# Side-chain replacements in a minibinder against a YceI-like protein

An arginine stands out on one strand of the target, where both helices of the starting binder reach it: one with a phenylalanine ring, the other with an aspartate that pairs with its charge. The surrounding site is rich in threonine, glycine and asparagine. The target is a lipid/polyisoprenoid-binding YceI-like domain-containing protein from Cytophagales, and the binder has 85 residues.

Target sequence: MKKLVTTVAVCLSILFNVSAQGTTKTHTVTYTINNILELDFDNTTQNLAFTFAAANDFETGKTNASAAGLRVRSNKAWTVSVKANTANFAATAGGDANVTANKLSIRKNGTTTFIPLTTADQSLATGAKGGFGTNTFLIDYFANPGYIAPATYTLGVTFTVTAP

Starting binder: SDLSVPQYEKMVEEIFKQMRDTQAQLNKVYDAEEAAGGEDPKAAQREARKRQLRQRQKQLAARTNEVDGKLRRAQFEEAQREHHQ

The two are predicted to dock like this:
């Protein structure tokens, strides 16, 4: 009697499962979304050079607006930071050895404040997650070395993207 | 060249509004290119639009350089006048 009742209960459980199969089926679809974070120059970026020749160049400096372009690809909110690679410009023979990196300043185009460069990272731009299309921006440079010795001066500049 | 510092600052802000708008329009073209992929029936249209917008950026950049230079000259001259007082 108990064995027969147990067998009937198991068969009824199987029948209920069969009867509960309807006209609707479901399954789980899983996406695995990895981090993506890329910084690139756009294809219009040019090497940047300034020539100082007229007295006003030395007295007030020179702006080169939209001289470089950057683009970010990120699936998170992001920050682009900027720094000078060295504390001073490198100079050819006869130049001043103490032209500090802060004689070059940079801004995101469309903002008014120039950031004087140091060897420490400083925030240049922020943005929301998105592709290169959404996250393309231009950069303005301001060069104001004053009256420095005649030579060729160079400074390396590094941009870094981060995300939380 | 004889405008005041605040007048040049206003000119810069007006130029920057146009620069931000131009960049936003260009970014819409970049987004459309990304969505279309490599075989894009509107490729010639998008290339022509990008050239137009990039030309506008070059024009706005040249104006920015000019007005920034005049603004810095005006600031320098104000500082010289204050020095003589």
């Amino acid at each position: 009697m108990k064995k027969l009742v147990t067998t009937v209960a198991v068969c009824l459980s199987i029948l209920f499962n069969v009867s509960a199969q309807g006209t609707t089926k479901t399954h789980t679809v899983t996406y695995t979304i990895n981090n993506i974070l890329e910084l690139d120059f756009d294809n219009t970026t040019q090497n940047l050079a300034f020539t100082f020749a007229a007295a006003n160049d030395f007295e007030t400096g020179k702006t080169n607006a939209s001289a470089a372009g950057l683009r970010v690809r990120s699936n998170k909110a992001w920050t682009v930071s900027v720094k000078a690679n060295t504390a001073n410009f490198a100079a050819t023979a006869g130049g001043d050895a103490n032209v500090t990196a802060n004689k070059l300043s940079i801004r995101k185009n469309g903002t008014t404040t120039f950031i004087p460069l140091t060897t420490a990272d400083q925030s240049l731009a922020t943005g929301a997650k998105g592709g290169f299309g959404t996250n393309t921006f231009l950069i303005d440079y301001f060069a104001n070395p004053g009256y420095i010795a005649p030579a060729t001066y160079t400074l390396g500049v590094t941009f870094t993207v981060t995300a939380p | 060249s004889d405008l005041s510092v605040p007048q040049y600052e206003k000119m810069v802000e007006e130029i920057f509004k146009q620069m931000r708008d131009t960049q936003a329009q260009l970014n819409k073209v970049y987004d459309a290119e990304e969505a279309a992929g490599g075989e894009d029936p509107k490729a010639a249209q998008r290339e022509a639009r990008k050239r137009q917008l990039r030309q506008r950026q070059k024009q706005l950049a040249a104006r920015t350089n000019e007005v920034d230079g005049k603004l810095r000259r005006a600031q320098f001259e104000e500082a010289q006048r204050e020095h003589h007082q």

All structures and binding effects here are computed, so however plausible they look, none is a measurement. Each variant is made from and compared with the current lead, which at first is the starting binder.

## 1. p.Gln23Ser

The replacement p.Gln23Ser brings a predicted loss. Gln23, on binder helix 1, only grazes the target strand at Thr136, Phe137 and Leu138, yet with serine the binder cannot be placed reliably. Serine may be too short to offer a polar group to this strand, though such light contacts explain little.

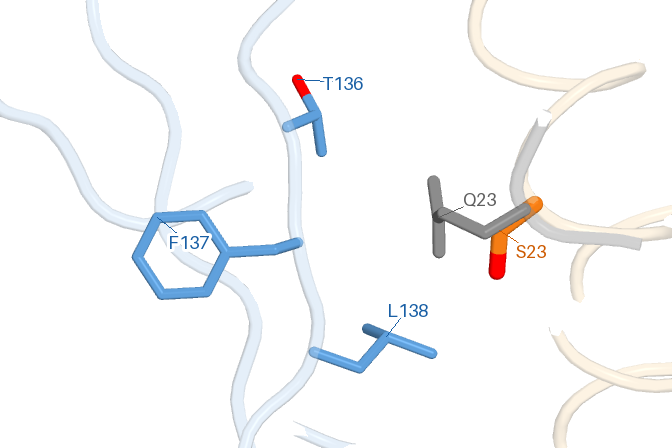
Close-up of p.Gln23Ser, with the old side chain gray, the new one orange, and target Thr136, Phe137 and Leu138 blue. Dashes in these pictures mark polar contacts in a single prediction; the text goes by what most predictions agree on, which may be fewer bonds.

## 2. p.Asn65His

With p.Asn65His, the modelled interaction gets much weaker. Asn65, on binder helix 2, hydrogen-bonds to the backbone of Ala65 in a target loop. The histidine variant has no dependable bound arrangement. A backbone partner offers little freedom to adjust, so the larger ring probably cannot reproduce the geometry of the small amide.

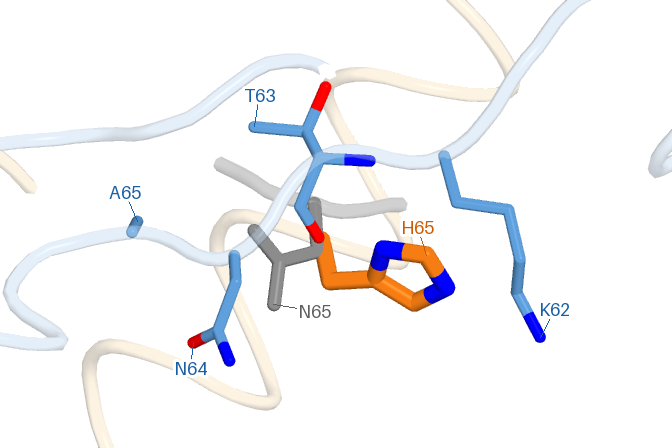
The site of p.Asn65His, with target Lys62, Thr63, Asn64 and Ala65.

## 3. p.Gln23Ile

The p.Gln23Ile variant is far inferior by the score. Glutamine's light touch on target Thr136 to Leu138 gives way to an uncertain complex. Isoleucine is branched and nonpolar, while serine is polar but short, which suggests that this position needs both reach and polarity.

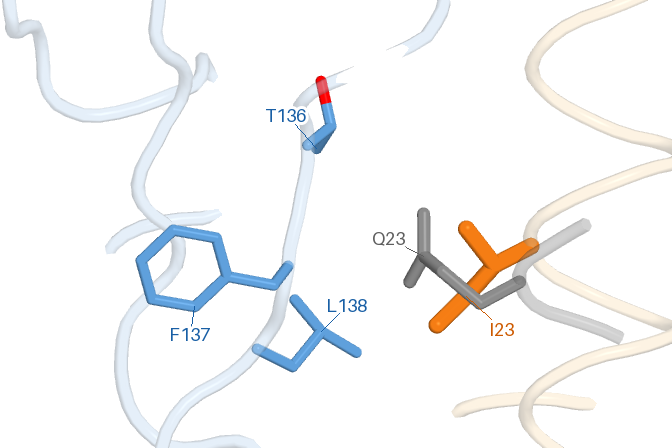
Target Thr136, Phe137 and Leu138 beside p.Gln23Ile.

## 4. p.Asn65Tyr

A large predicted loss follows p.Asn65Tyr. The amide that bonds to the backbone of target Ala65 is gone, and no trustworthy placement emerges. As with histidine, the likely difficulty is fitting a ring where helix 2 runs close to the target.

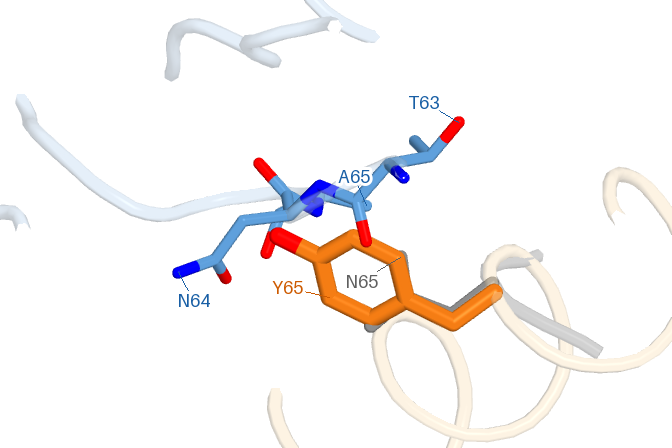
The p.Asn65Tyr variant overlaid on the current lead's pose, with target Thr63, Asn64 and Ala65.

## 5. p.Met19Arg

The replacement p.Met19Arg brings a predicted gain and enters the current lead. Met19, on binder helix 1, simply rests against target Asn109. Arginine keeps that packing, hydrogen-bonds to target Ser66 and Asn109, and forms a salt bridge with target Asp140. These polar contacts apparently outweigh the cost of bringing a positive charge near target Arg107.

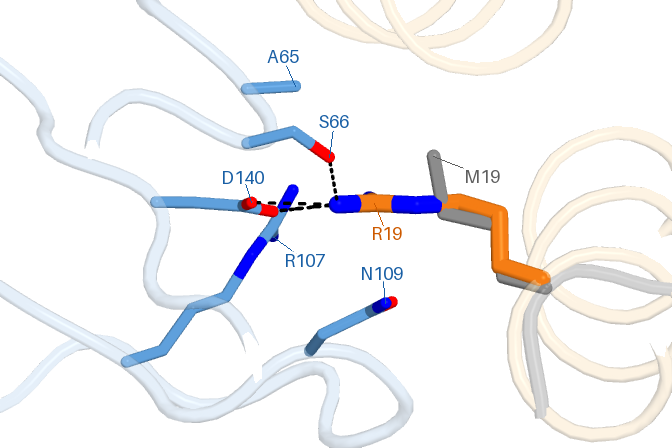
View of p.Met19Arg among target Ala65, Ser66, Arg107, Asn109 and Asp140.

## 6. p.Arg72Ala

The modelled interaction becomes far weaker with p.Arg72Ala. From binder helix 2, Arg72 hydrogen-bonds to target Thr63 and the backbone of Thr60 and Gly61, while lying against Thr60 and Phe142. A methyl group cannot supply those bonds or that reach, which probably explains why the variant's position on the target is unresolved.

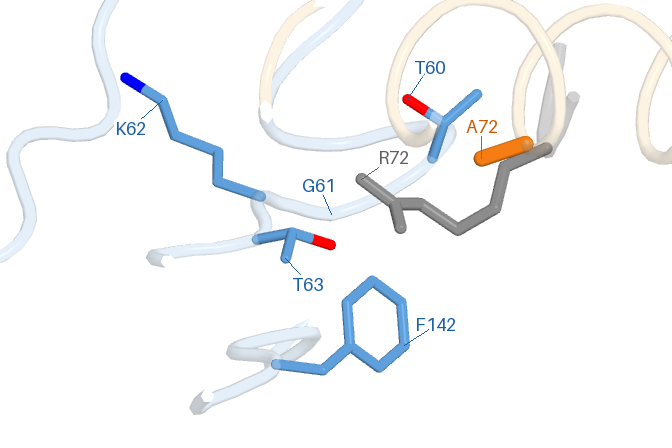
Target Thr60 to Thr63 and Phe142 around p.Arg72Ala.

## 7. p.Thr64Asp

By the score, p.Thr64Asp is far inferior to the current lead. Thr64, on binder helix 2, sits against target Ala65, whereas aspartate yields no reliable complex. A carboxylate is costly to shield from water, and repulsion from target Asp140 may add to the penalty.

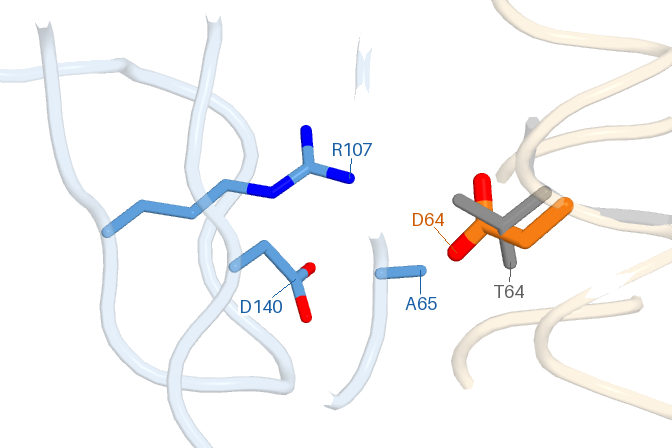
Close-up of p.Thr64Asp with target Ala65, Arg107 and Asp140.

## 8. p.Arg72Ser

For p.Arg72Ser, the predicted loss is large. Arginine's contacts with target Thr60, Gly61, Thr63 and Phe142 again give way to a doubtful placement. Since serine fares poorly just as alanine does, a hydroxyl seems no substitute for a long chain ending in hydrogen-bond donors.

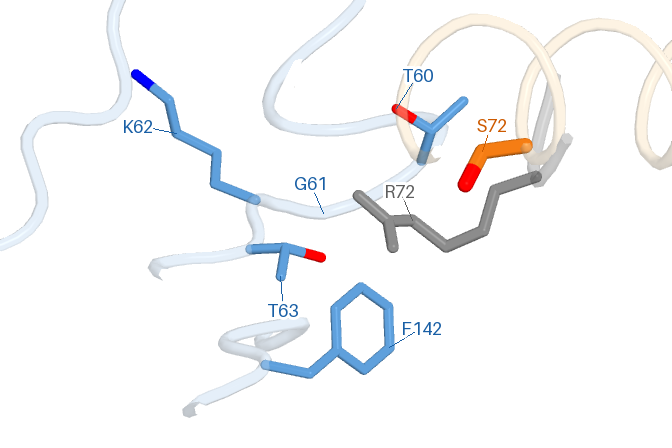
The site of p.Arg72Ser, with target Thr60 to Thr63 and Phe142.

## 9. p.Arg73Asn

With p.Arg73Asn, the modelled interaction gets weaker. Arg73 reaches from binder helix 2 to a target helix, making a hydrogen bond to Asn56 and a salt bridge with Glu59. Asparagine bonds to target Thr60 instead, a neutral contact that apparently does not repay the loss of the others.

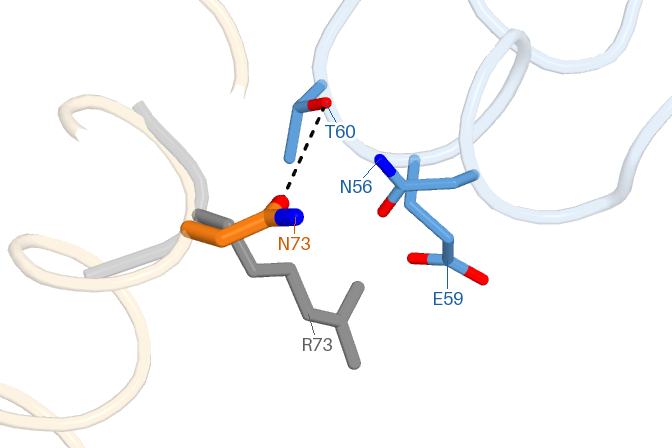
Target Asn56, Glu59 and Thr60 beside p.Arg73Asn.

## 10. p.Asn65Asp

The p.Asn65Asp variant is inferior by the score. Aspartate retains a hydrogen bond to the backbone of target Ala65 and adds packing against Thr63 and Asn64, but binder Asp68 loses its hydrogen bond to target Thr63. Matching asparagine's size may be why the loss is milder than with either ring. Aspartate is charged and cannot donate a side-chain hydrogen bond, however, which could unsettle the local network.

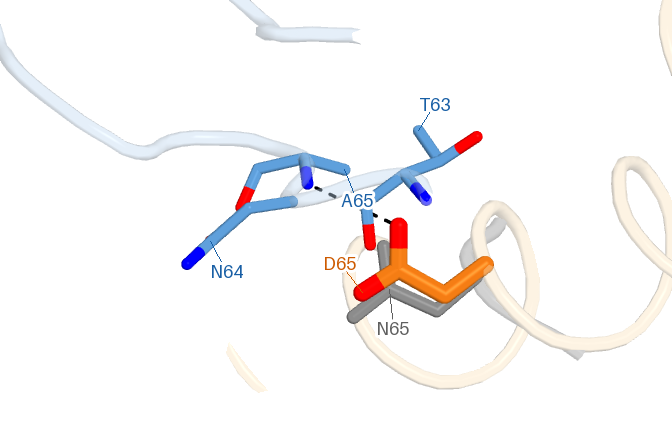
View of p.Asn65Asp with target Thr63, Asn64 and Ala65.

## 11. p.Tyr30Leu

With p.Tyr30Leu, the modelled interaction gets stronger, and the replacement is carried forward. At this position on binder helix 1, tyrosine and leucine both lie against target Gly133 and Thr136, so the contacts do not explain the gain. A smaller aliphatic side chain may simply fit the patch better.

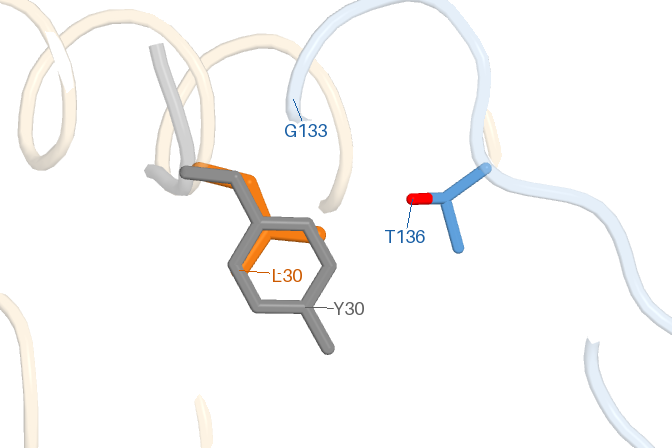
Close-up of p.Tyr30Leu with target Gly133 and Thr136.

## 12. p.Arg19Asn

The replacement p.Arg19Asn causes a large predicted loss. Asparagine still touches target Asn109, but the hydrogen bonds to Ser66 and Asn109 and the salt bridge with Asp140 disappear. Removing the like charge near target Arg107 seems small compensation for a side chain too short and neutral to engage these partners.

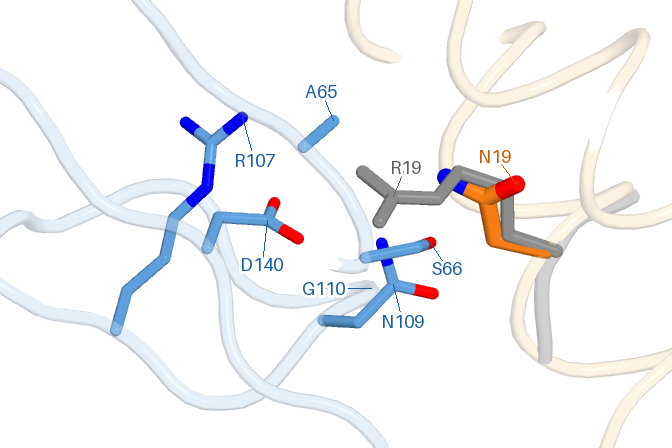
Target Ser66, Arg107, Asn109, Asp140 and their neighbors around p.Arg19Asn.

## 13. p.Asp31Ala

The p.Asp31Ala variant is superior by the score and becomes the current lead. Both side chains, on binder helix 1, only brush target Gly133 and Thr134, so no new contact accounts for the result. Alanine may help by removing an unpaired charge from the edge of the interface, or through its greater helix propensity.

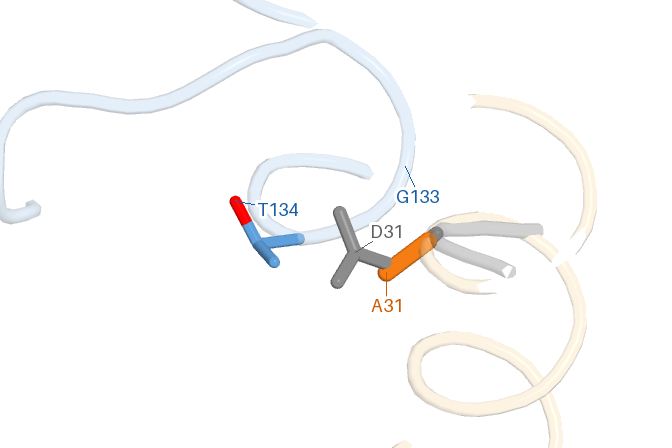
The site of p.Asp31Ala, with target Gly133 and Thr134.

## 14. p.Arg19Lys

The modelled interaction gets much weaker with p.Arg19Lys. Lysine preserves the salt bridge with target Asp140, the hydrogen bond and packing with Asn109, and the closeness to Arg107. It loses the bond to target Ser66, while binder Asn27 gains packing against target Gly133. Positive charge alone thus appears insufficient. Arginine's broad guanidinium group may bridge these partners better, though the loss is larger than the contact changes suggest.

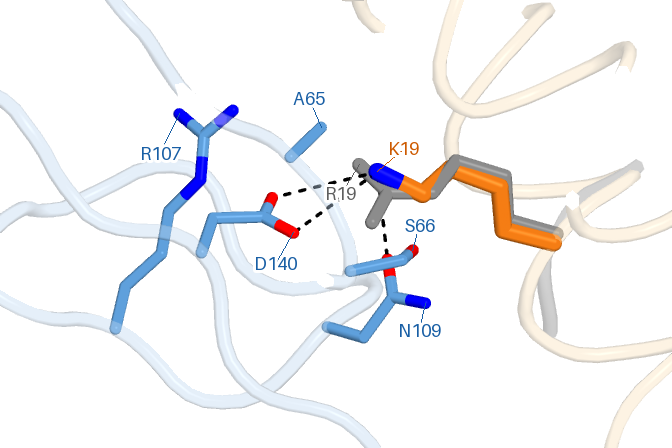
View of p.Arg19Lys among target Ala65, Ser66, Arg107, Asn109 and Asp140.

## 15. p.Asp68Met

A large predicted loss accompanies p.Asp68Met. Asp68, on binder helix 2, forms the salt bridge with target Arg107 and both touches and hydrogen-bonds to target Thr63. With methionine, no convincing bound structure emerges. Leaving Arg107 without its countercharge is probably costly, especially with binder Arg19 nearby.

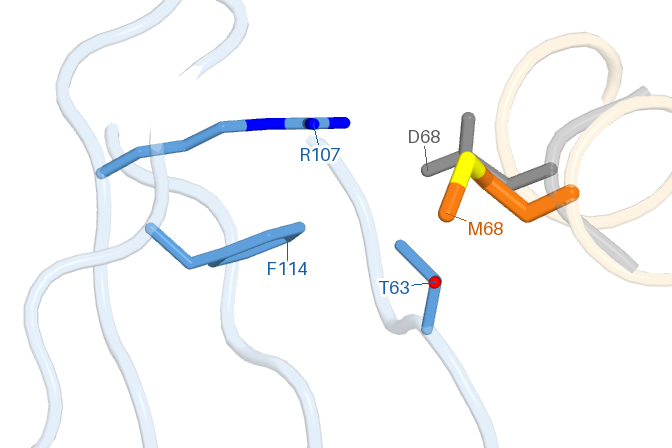
The p.Asp68Met variant overlaid on the current lead's pose, with target Thr63, Arg107 and Phe114.

## 16. p.Phe16Ala

A predicted gain follows p.Phe16Ala, which joins the current lead. Phe16, on binder helix 1, covers target Arg107 and the loop residues Gly110, Thr111 and Thr112, of which alanine touches only Gly110. Elsewhere, binder Val12 now meets target Thr112, and binder Arg19 loses its hydrogen bond to target Asn109. The contacts alone do not explain the gain, but removing the ring may let the helix settle more comfortably against the loop.

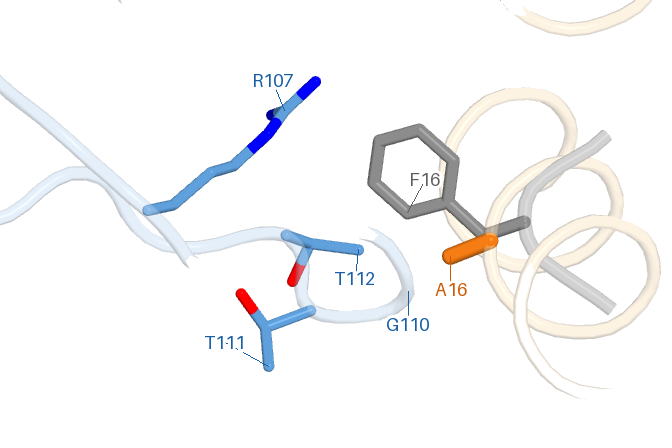
Target Arg107, Gly110, Thr111 and Thr112 around p.Phe16Ala.

## 17. p.Arg20Lys

The p.Arg20Lys variant is about level by the score, so the current lead keeps arginine. Arg20, on binder helix 1, rests against target Gly110 and hydrogen-bonds to its backbone, whereas lysine scarcely reaches it. That bond seems to contribute little, perhaps because water can readily take its place.

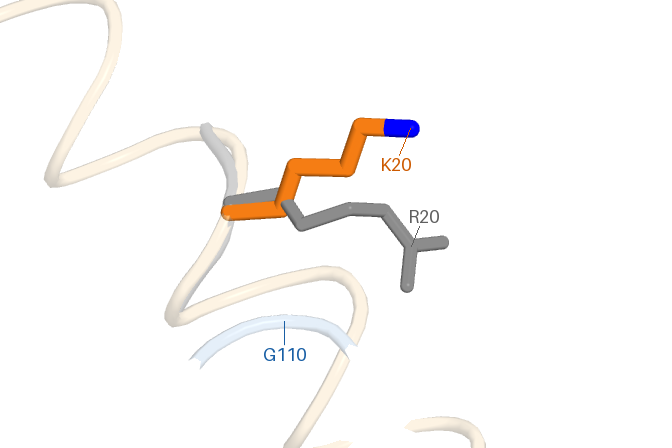
Close-up of p.Arg20Lys with target Gly110.

## 18. p.Asp68Glu

The modelled interaction is essentially unchanged by p.Asp68Glu, and aspartate stays. Glutamate gives up the hydrogen bond to target Thr63 but keeps the packing there and the salt bridge with target Arg107. Set beside the methionine result, this suggests that negative charge matters more here than exact length.

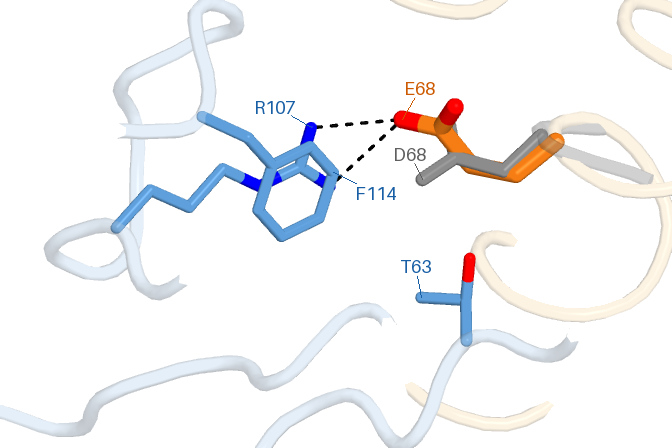
The site of p.Asp68Glu, with target Thr63, Arg107 and Phe114.

## The best design

The best design is variant 16, which carries p.Phe16Ala+p.Met19Arg+p.Tyr30Leu+p.Asp31Ala, all on helix 1. It is far superior to the starting binder by the score, and its interface is predicted with confidence.

Final binder: SDLSVPQYEKMVEEIAKQRRDTQAQLNKVLAAEEAAGGEDPKAAQREARKRQLRQRQKQLAARTNEVDGKLRRAQFEEAQREHHQ

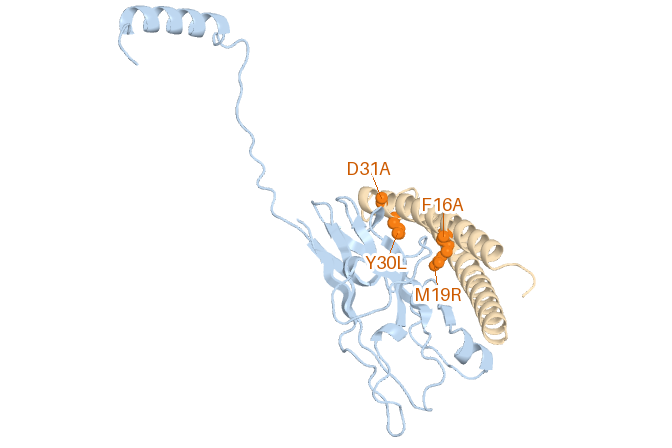
The whole final complex, with the target pale blue, the binder pale orange, and side chains that differ from the start as orange spheres.

## What this target wants from a binder

The predictions favor complementary charges: binder Arg19 against target Asp140, an acid at binder position 68 against target Arg107, and binder Arg73 against target Glu59. Either aspartate or glutamate serves at 68, while position 19 prefers arginine to methionine, asparagine and even lysine.

They also favor polar side chains sized to meet the target's backbone. Binder Arg72 bonds to that of Thr60, Asn65 to that of Ala65 and, in the final model, Gln23 to that of Thr136. Binder Asn27 and Glu34 also bond to backbone between target Phe132 and Thr136, but no variant tests their contribution.

Around these anchors, the modelled binder does better with modest side chains: alanine at 16 and 31, leucine at 30 and threonine at 64. Position 20 accepts arginine or lysine. The changes to avoid, by these predictions, are rings at 65, aspartate at 64 or 65, serine or isoleucine at 23, a nonpolar residue at 68, and short side chains in place of the arginines at 19, 72 and 73.